User: What is the target, and where does the binder sit on it?

Expert: The target is 4a-hydroxytetrahydrobiopterin dehydratase from the Terrabacteria group. The site combines a helical surface with the loop at the start of the chain.

User: The binder is a nanobody, numbered sequentially along its chain rather than by an antibody scheme.

Target: MPAPENETRLDEAALASLLSSGGGWTRIGDSLTKTYTFKGFKGAVAFVNRVADAASAANHHPDIHLEAYKTVRIVLTTHIAHGLTDADVELAGTLDAVERPTGA

Starting nanobody: QVQLVESGGGLVQAGGSLRLSCAASGFTVSTALARWYRQAPGKEREWVAAIYRVNNPTYYADSVKGRFTISRDNAKNTVYLQMNSLKPEDTAVYYCNVRELLSPVSGLDYWGQGTQVTVSA

A model of the two together, with the target as the first chain:
């Protein structure tokens, strides 16, 4: 019977799956980043609020950069780990499911 | 005490299907990262699939993508692995793992004892 095993703080296989998915996440050093572009300011702000809801539910918070009034750049990292953890991978996947305004 | 009990393994012909279950007691699966691993004789244990807590994002190893589906039933406190289109290469002992996240950087890992899956040609 296998013995209990301590889990690492980062599931490298899950991270690799996220990065190869074509969903727009890029690793830059110790961070994951993804950029979203909206039709206008209100859509961008609404998305920021939905990101905030998801982050609060996960108890893990990204840097959120609302730039050029309609571009949102999300940066994920775990500061106290000086790098990426499972919390970053989870939030990235959760944010992929966050419904974005399409300007419908 | 925390326990994970896998079930649903067995002998199946290639092309068949099995559903593995991982019933948890002593903690709540809705607050955990859940994963399946497998280990074939003479090989290292390999990751198969994961389901994360918030909005249930799922990830799969390339070798099982499209054939296996991980899911969670919070009412039954159980994690599942639906395995379709099984191949002899899927023969392994399958292990359930859950990680209870205490903080973004710390957690407790729990392992089941495994269930054997044997796929005959």
């Amino acid at each position: 019977m296998p013995a209990p095993e301590n889990e690492t703080r980062l599931d490298e296989a899950a991270l690799a799956s996220l990065l190869s998915s074509g969903g727009g996440w890029t690793r830059i050093g110790d961070s994951l980043t993804k950029t979203y572009t909206f039709k206008g300011f209100k859509g961008a702000v609404a998305f920021v609020n939905r990101v905030a809801d998801a982050a609060s539910a996960a108890n893990h918070h990204p840097d959120i950069h609302l730039e050029a009034y309609k571009t949102v750049r999300i940066v994920l990292t775990t500061h106290i780990a000086h790098g990426l953890t499972d919390a970053d991978v989870e939030l990235a996947g959760t944010l992929d499911a966050v419904e974005r305004p399409t300007g419908a | 005490q925390v326990q994970l009990v896998e079930s649903g393994g067995g002998l199946v012909q290639a092309g068949g299907s099995l559903r593995l279950s991982c019933a948890a007691s002593g903690f709540t699966v809705s607050t955990a990262l859940a994963r399946w691993y497998r280990q074939a004789p003479g090989k290292e244990r390999e990751w198969v699939a994961a389901i994360y807590r918030v909005n249930n994002p799922t990830y799969y190893a390339d070798s099982v993508k499209g054939r296996f589906t991980i899911s969670r039933d919070n009412a039954k406190n159980t994690v599942y692995l639906q395995m379709n289109s099984l191949k002899p290469e899927d023969t392994a002992v399958y292990y359930c793992n859950v990680r209870e996240l205490l903080s973004p950087v710390s957690g407790l890992d729990y392992w089941g004892q495994g269930t054997q899956v044997t796929v005959s040609a």

How should I read the results?

Expert: All structures and outcomes are computed from modelled interfaces, not measured. Each variant is built on the best design so far and compared with it, and every replacement is in the binder.

User: In CDR2, R53 forms a salt bridge with target E90. V54 rests against target A57, A58 and T94, and its backbone hydrogen-bonds to E90 and T94. Could R53P+V54P give a tighter hold?

Expert: No, the predicted hold is far looser, and no reliable binding pose emerges. Proline lacks a backbone NH and restricts the loop's shape, which probably disrupts the hydrogen bonding. The charge that pairs with E90 also disappears.

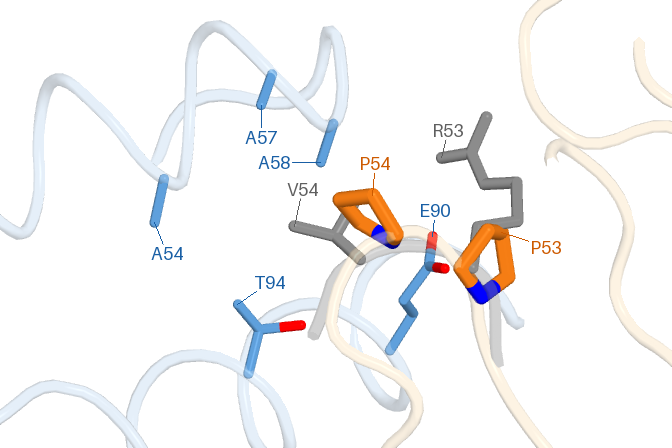
R53P+V54P overlaid on the earlier pose near target A57, A58, E90 and T94, with old side chains gray, new ones orange and target residues blue. Here and below, any dashes link polar atoms that lie close in one sampled model; only those that persist from model to model count as bonds in the text.

User: Y59 in CDR2 touches target A14, S17, L18 and V89 and hydrogen-bonds to the backbone of V89 and G93. D109 in CDR3 has no lasting contact. How does predicted affinity change with Y59F+D109S?

Expert: Predicted affinity rises, making this the best design so far. F59 keeps the packing without the hydrogen bonds. S109 pairs backbone to backbone with target E5 and hydrogen-bonds to E7. Removing a negative charge beside these glutamates may help, though neither replacement is tested alone.

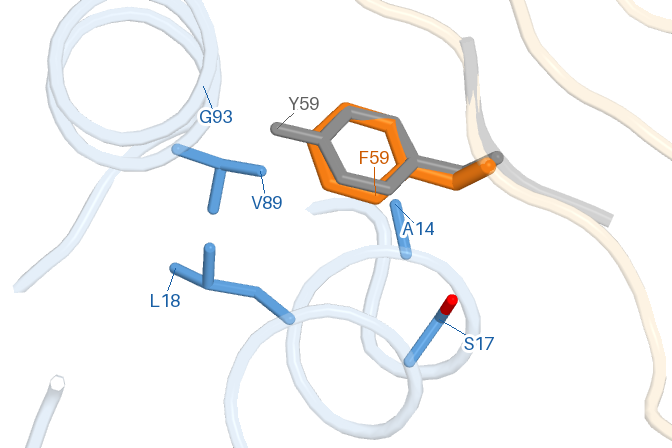
Y59F beside target A14, S17, L18, V89 and G93.

User: P57 in CDR2 lies against target E90, G93 and T94. Does P57R enhance binding?

Expert: No, it sharply reduces predicted binding, and the nanobody's placement becomes uncertain. A long, charged arginine may fit poorly so close to the helix, or the loop may need proline's rigidity.

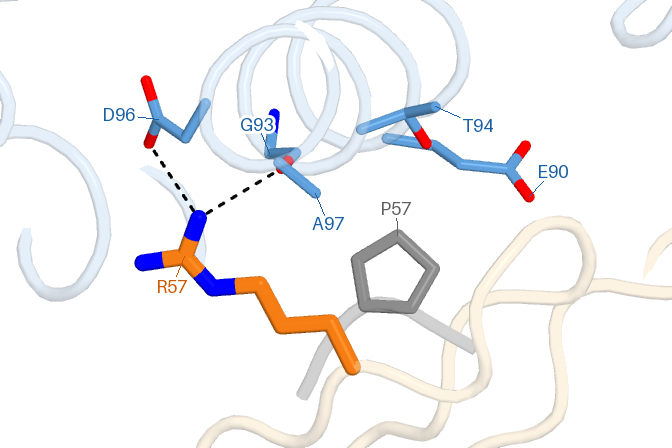
P57R beside target E90, G93, T94, D96 and A97.

User: Binder S109 hydrogen-bonds to target E7 and the backbone of E5. Would S109V hurt or help the grip?

Expert: It is expected to weaken the grip, so serine stays. Valine keeps the backbone bond and touches both glutamates, but loses the hydrogen bond to E7. That suggests a small hydroxyl suits this acidic stretch better than a branched hydrocarbon.

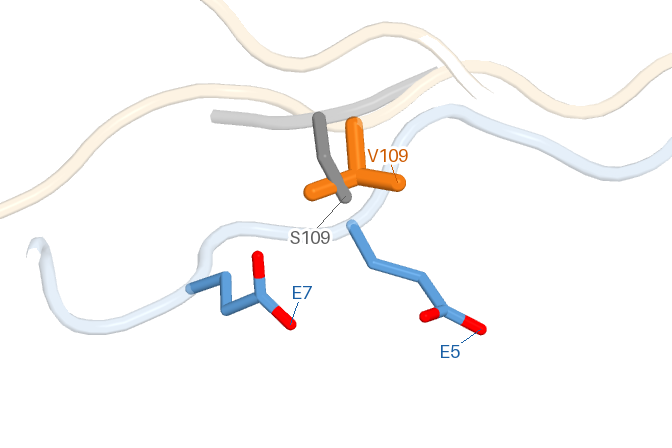
S109V beside target E5 and E7.

User: Binder V54 now touches target A57, A58 and E90, with its backbone bonded to E90 and T94. Is V54P alone predicted to bind more strongly?

Expert: No, it is predicted to bind far more weakly, with no dependable pose. This proline is damaging even with binder R53 intact, probably because it removes a backbone hydrogen-bond donor and constrains the turn.

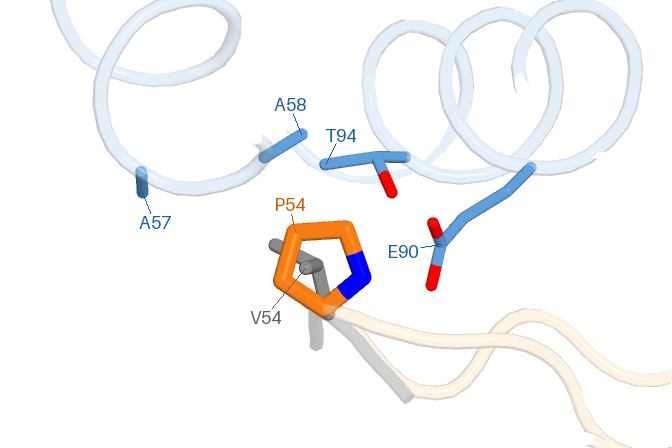
V54P overlaid on the earlier pose near target A57, A58, E90 and T94.

User: Binder P57 contacts target E90, G93 and T94, while F59 covers target A14, S17, L18 and V89. V105 in CDR3 grazes target R9. Should I prioritize P57A+F59Y+V105N?

Expert: No, predicted binding falls steeply, and the complex has no clear arrangement. The starting design accommodates tyrosine at 59, so losing the proline is a plausible cause, but the effects cannot be separated.

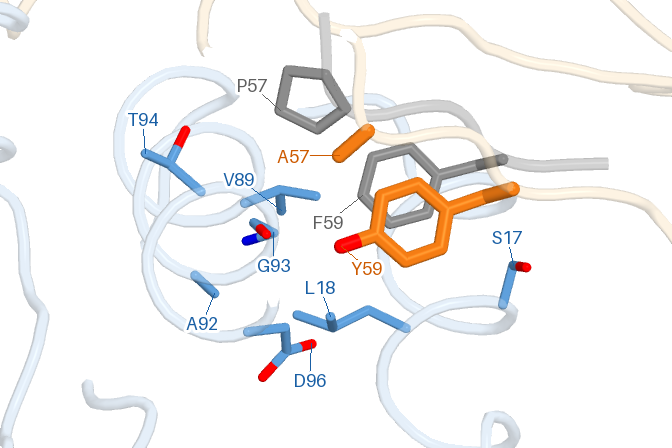
P57A and F59Y near target S17, L18, V89, G93 and T94.

User: Y52 in CDR2 sits against target A14, V89 and E90 and hydrogen-bonds to D86. Its neighbor R53 pairs with target E90. Could Y52K+R53S tighten the hold?

Expert: No, the modelled hold is much looser, and the new contacts cannot be assigned reliably. Although lysine offers a positive charge near acidic residues, it probably cannot make up for both the aromatic ring and arginine's interactions.

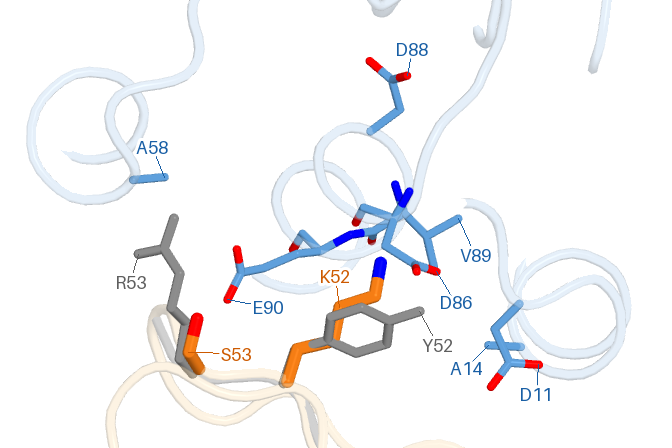
Y52K+R53S overlaid on the earlier pose near target A14, A58, D86, V89 and E90.

User: Y110 in CDR3 leans on target P4. Describe the change in predicted affinity with Y110L.

Expert: Predicted affinity falls. Leucine only brushes P4, and binder Y52 and F59 lose contact with target A14. A flat aromatic face likely covers the proline ring better than a branched side chain does.

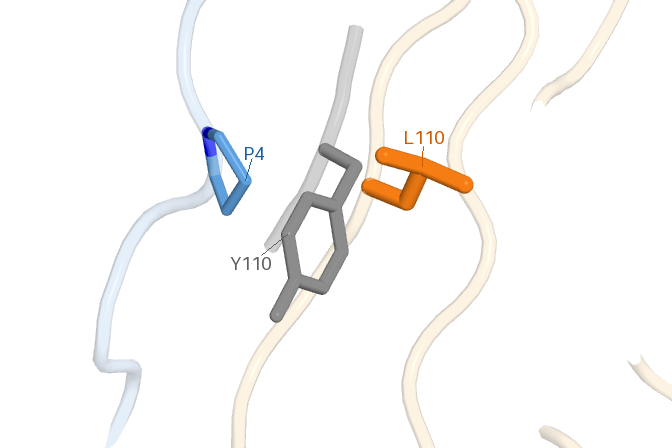
Y110L beside target P4.

User: L101 in CDR3 touches target D86. Does L101M enhance binding?

Expert: Yes, it enhances predicted binding and is carried forward. Methionine also touches D86, while binder Q3 and Q113 lose contact with target M1. Its flexible chain may settle more comfortably, but the contacts do not explain the gain.

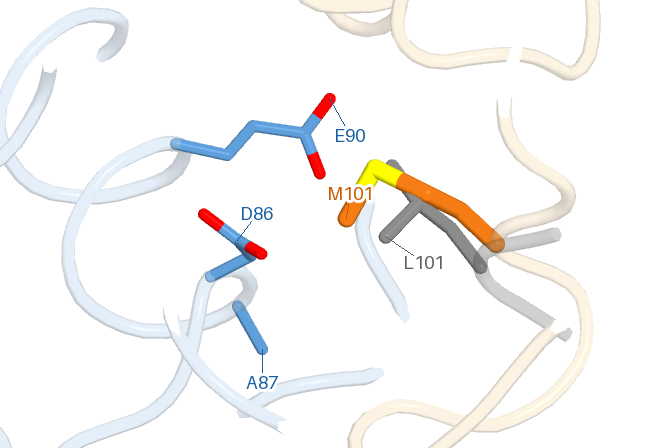
L101M beside target D86, A87 and E90.

User: R35 in CDR1 forms salt bridges with target E7 and D11. Binder P57 meets target G93 and T94, and G107 in CDR3 pairs with the backbone of target E7. What would R35Y+P57K+G107R do to the grip?

Expert: It would greatly weaken the predicted grip, leaving no trustworthy pose. Tyrosine cannot form those salt bridges, and replacing proline and glycine could reshape their loops. Any of these changes might be responsible.

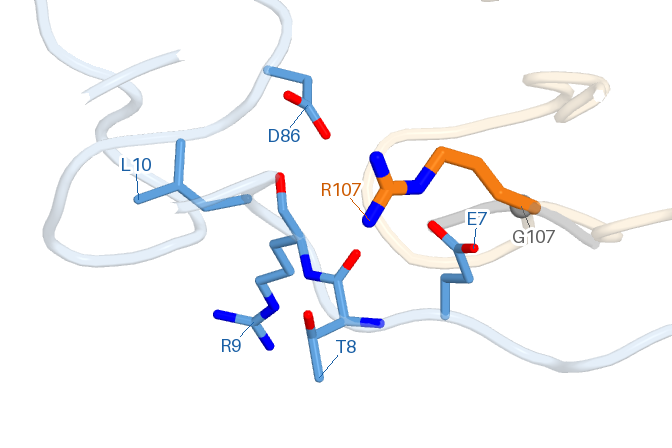
G107R overlaid on the earlier pose near target E7, T8, R9, L10 and D86.

User: Binder R35 pairs with target E7 and D11, N97 in CDR3 just reaches E7, and Y110 rests on target P4. Is R35K+N97R+Y110W predicted to bind more strongly?

Expert: No, predicted binding is comparable, so the best design so far stands. K35 forms salt bridges with target D11 and D86, R97 with target E5 and E7, and W110 still covers P4. Keeping positive charge and an aromatic ring may preserve the fit, but the new salt bridges bring no net gain in this combination.

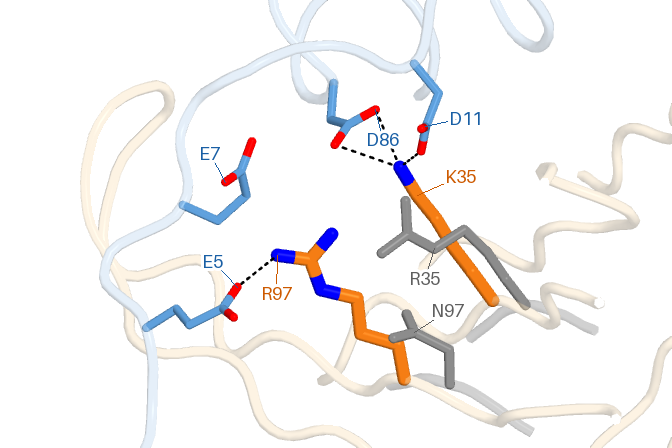
R35K and N97R near target E5, E7, D11 and D86.

User: In CDR3, E100 has no persistent contact, while V105 touches target R9 and I80. Should I prioritize E100R+V105R?

Expert: No, computed binding drops sharply. R100 finds no steady partner, R105 shifts to target A81, and binder P104 loses its backbone hydrogen bond to target T85. Extra positive charge near target R9 may be unfavorable, though neither arginine can be singled out.

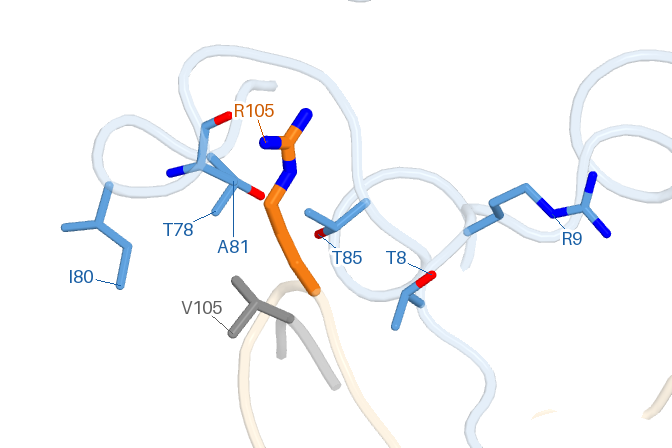
V105R near target R9, I80, A81 and T85.

User: Besides its salt bridge and backbone bond to target E90, binder R53 hydrogen-bonds to the backbone of target A58. Could R53L give a tighter hold?

Expert: No, the predicted hold is far looser, without a convincing pose. Leucine retains a backbone NH but has neither charge nor side-chain donors, which suggests that arginine's polar tip matters here.

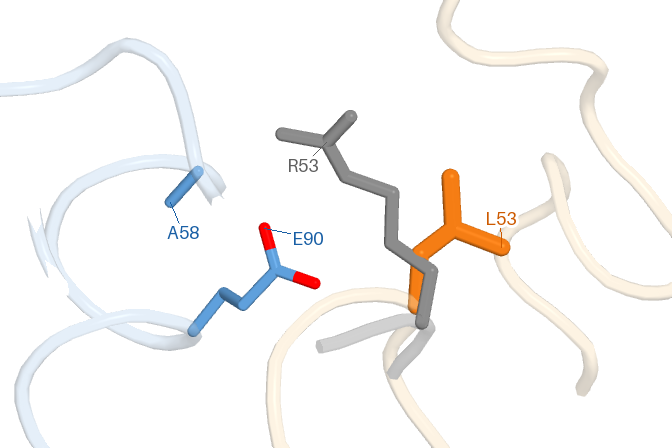
R53L overlaid on the earlier pose near target A58 and E90.

User: Binder Y52 contacts target A14, D86, V89 and E90. In CDR3, S106 skims target N6 and E7, and L108 lies against target P4 and N6. How does predicted affinity respond to Y52M+S106Q+L108H?

Expert: Predicted affinity falls a long way. M52 retains only the E90 contact, Q106 has no stable partner, and H108 hardly reaches target E5. Binder V54 also loses its backbone bond to E90. Poorer packing in both loops and the missing tyrosine hydrogen bond to D86 could all contribute.

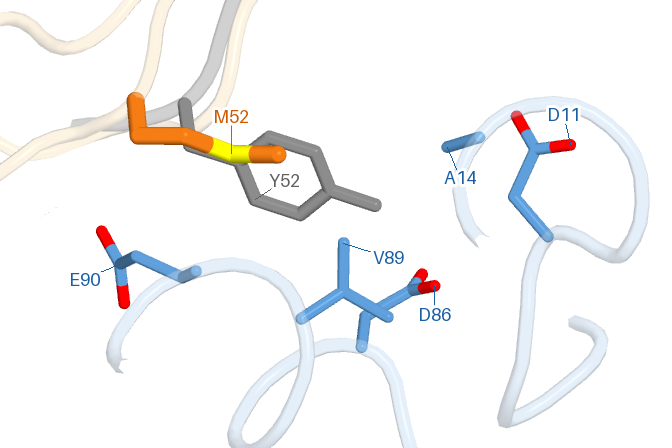
Y52M near target D11, A14, D86, V89 and E90.

User: N55 in CDR2 touches target T94. Binder V105 meets target R9 and I80, and S106 lightly contacts target N6 and E7. Does N55G+V105R+S106D enhance binding?

Expert: Yes, predicted binding improves, and this becomes the best design so far. D106 forms a salt bridge with target R9, while G55 and R105 make no sustained contact. The new charge pair is a plausible reason, and glycine may ease the CDR2 turn, but no replacement is isolated.

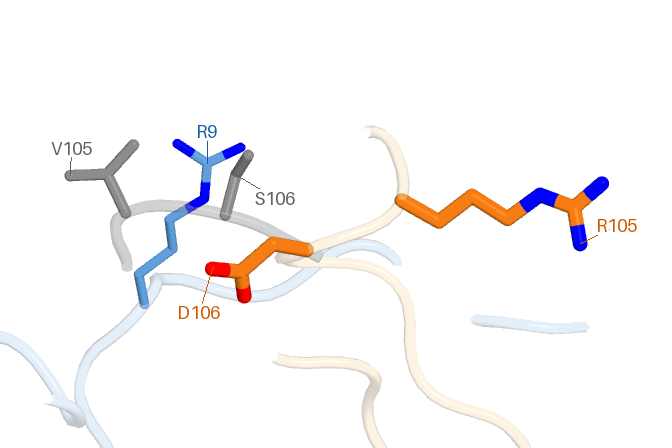
V105R and S106D near target R9, with the old binder overlaid on the new pose.

User: Binder R35 still bridges target E7 and D11, and N97 sits at the edge of E7. Would R35Q+N97D help or hurt the grip?

Expert: It is expected to weaken the grip severely, and no well-defined complex emerges. Removing a positive charge and adding a negative one beside these acidic residues probably trades attraction for repulsion.

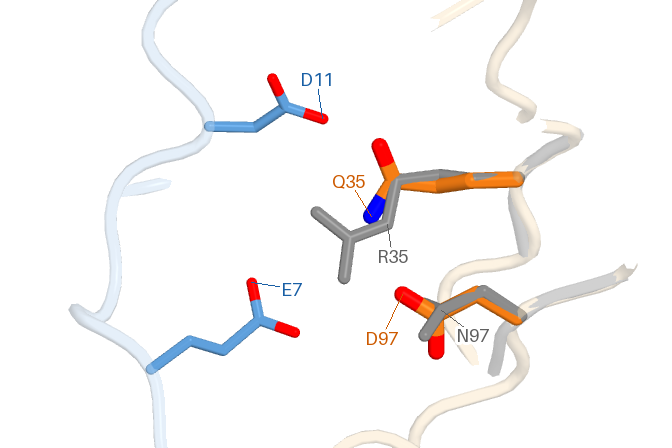
R35Q+N97D overlaid on the earlier pose near target E7 and D11.

User: Binder Y52 still hydrogen-bonds to target D86 and touches A14, V89 and E90, while binder P57 meets target E90 and G93. Is Y52W+P57A predicted to bind more strongly?

Expert: No, predicted binding is much weaker, and the pose is unresolved. Tryptophan is bulkier and lacks tyrosine's hydroxyl, while alanine removes proline's constraint on the loop. Either could unseat CDR2.

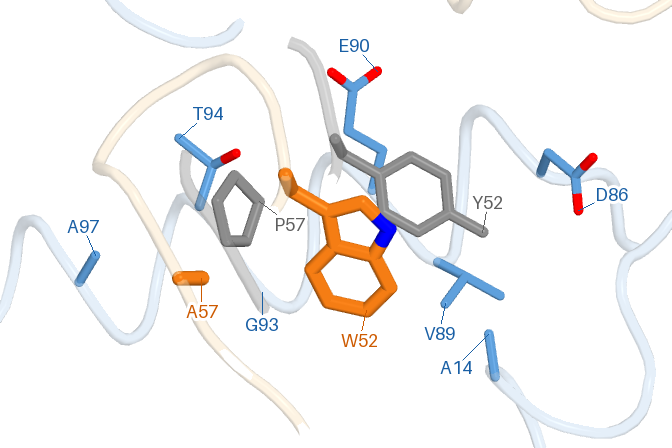
Y52W+P57A near target A14, D86, V89, E90, G93 and T94.

User: Which design is best overall?

Expert: The one carrying N55G+Y59F+L101M+V105R+S106D+D109S. It is predicted to bind far better than the starting nanobody, and its interface is modelled with confidence.

Final sequence: QVQLVESGGGLVQAGGSLRLSCAASGFTVSTALARWYRQAPGKEREWVAAIYRVGNPTFYADSVKGRFTISRDNAKNTVYLQMNSLKPEDTAVYYCNVREMLSPRDGLSYWGQGTQVTVSA

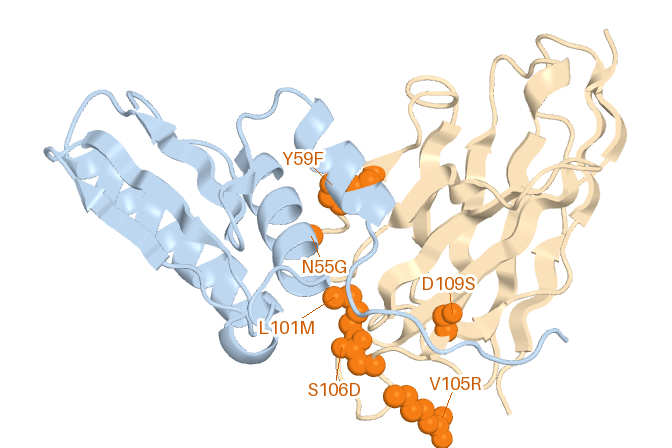
The final complex, with the target pale blue, the binder pale orange and side chains that differ from the start shown as orange spheres.

User: What does this target want from a binder?

Expert: On the helices, the predictions favor a closely fitted CDR2. That means tyrosine at 52 reaching target D86, arginine at 53 pairing with target E90, and a residue at 54 whose backbone can donate a hydrogen bond. They also favor proline at 57, since every variant replacing it fares far worse, though only arginine is tested alone. An aromatic ring at 59 covers target L18 and V89 and can do without a hydroxyl. In CDR3, methionine is preferred to leucine at 101.

Along the target's acidic opening loop, the predictions favor a positive side chain at binder position 35, a small hydrogen-bonding one at 109 and an aromatic one at 110 against target P4. Binder G107 and S109 pair with that loop's backbone, and R99, which is never varied, forms salt bridges with target E7 and D86. Aspartate at binder position 106 complements target R9, though its support comes from a combined variant.

The predictions argue against proline at 54 and against aliphatic replacements for R53, S109 or Y110. With less certainty about the individual causes, they also disfavor replacing Y52, removing the positive charge at 35 or placing arginines at both 100 and 105.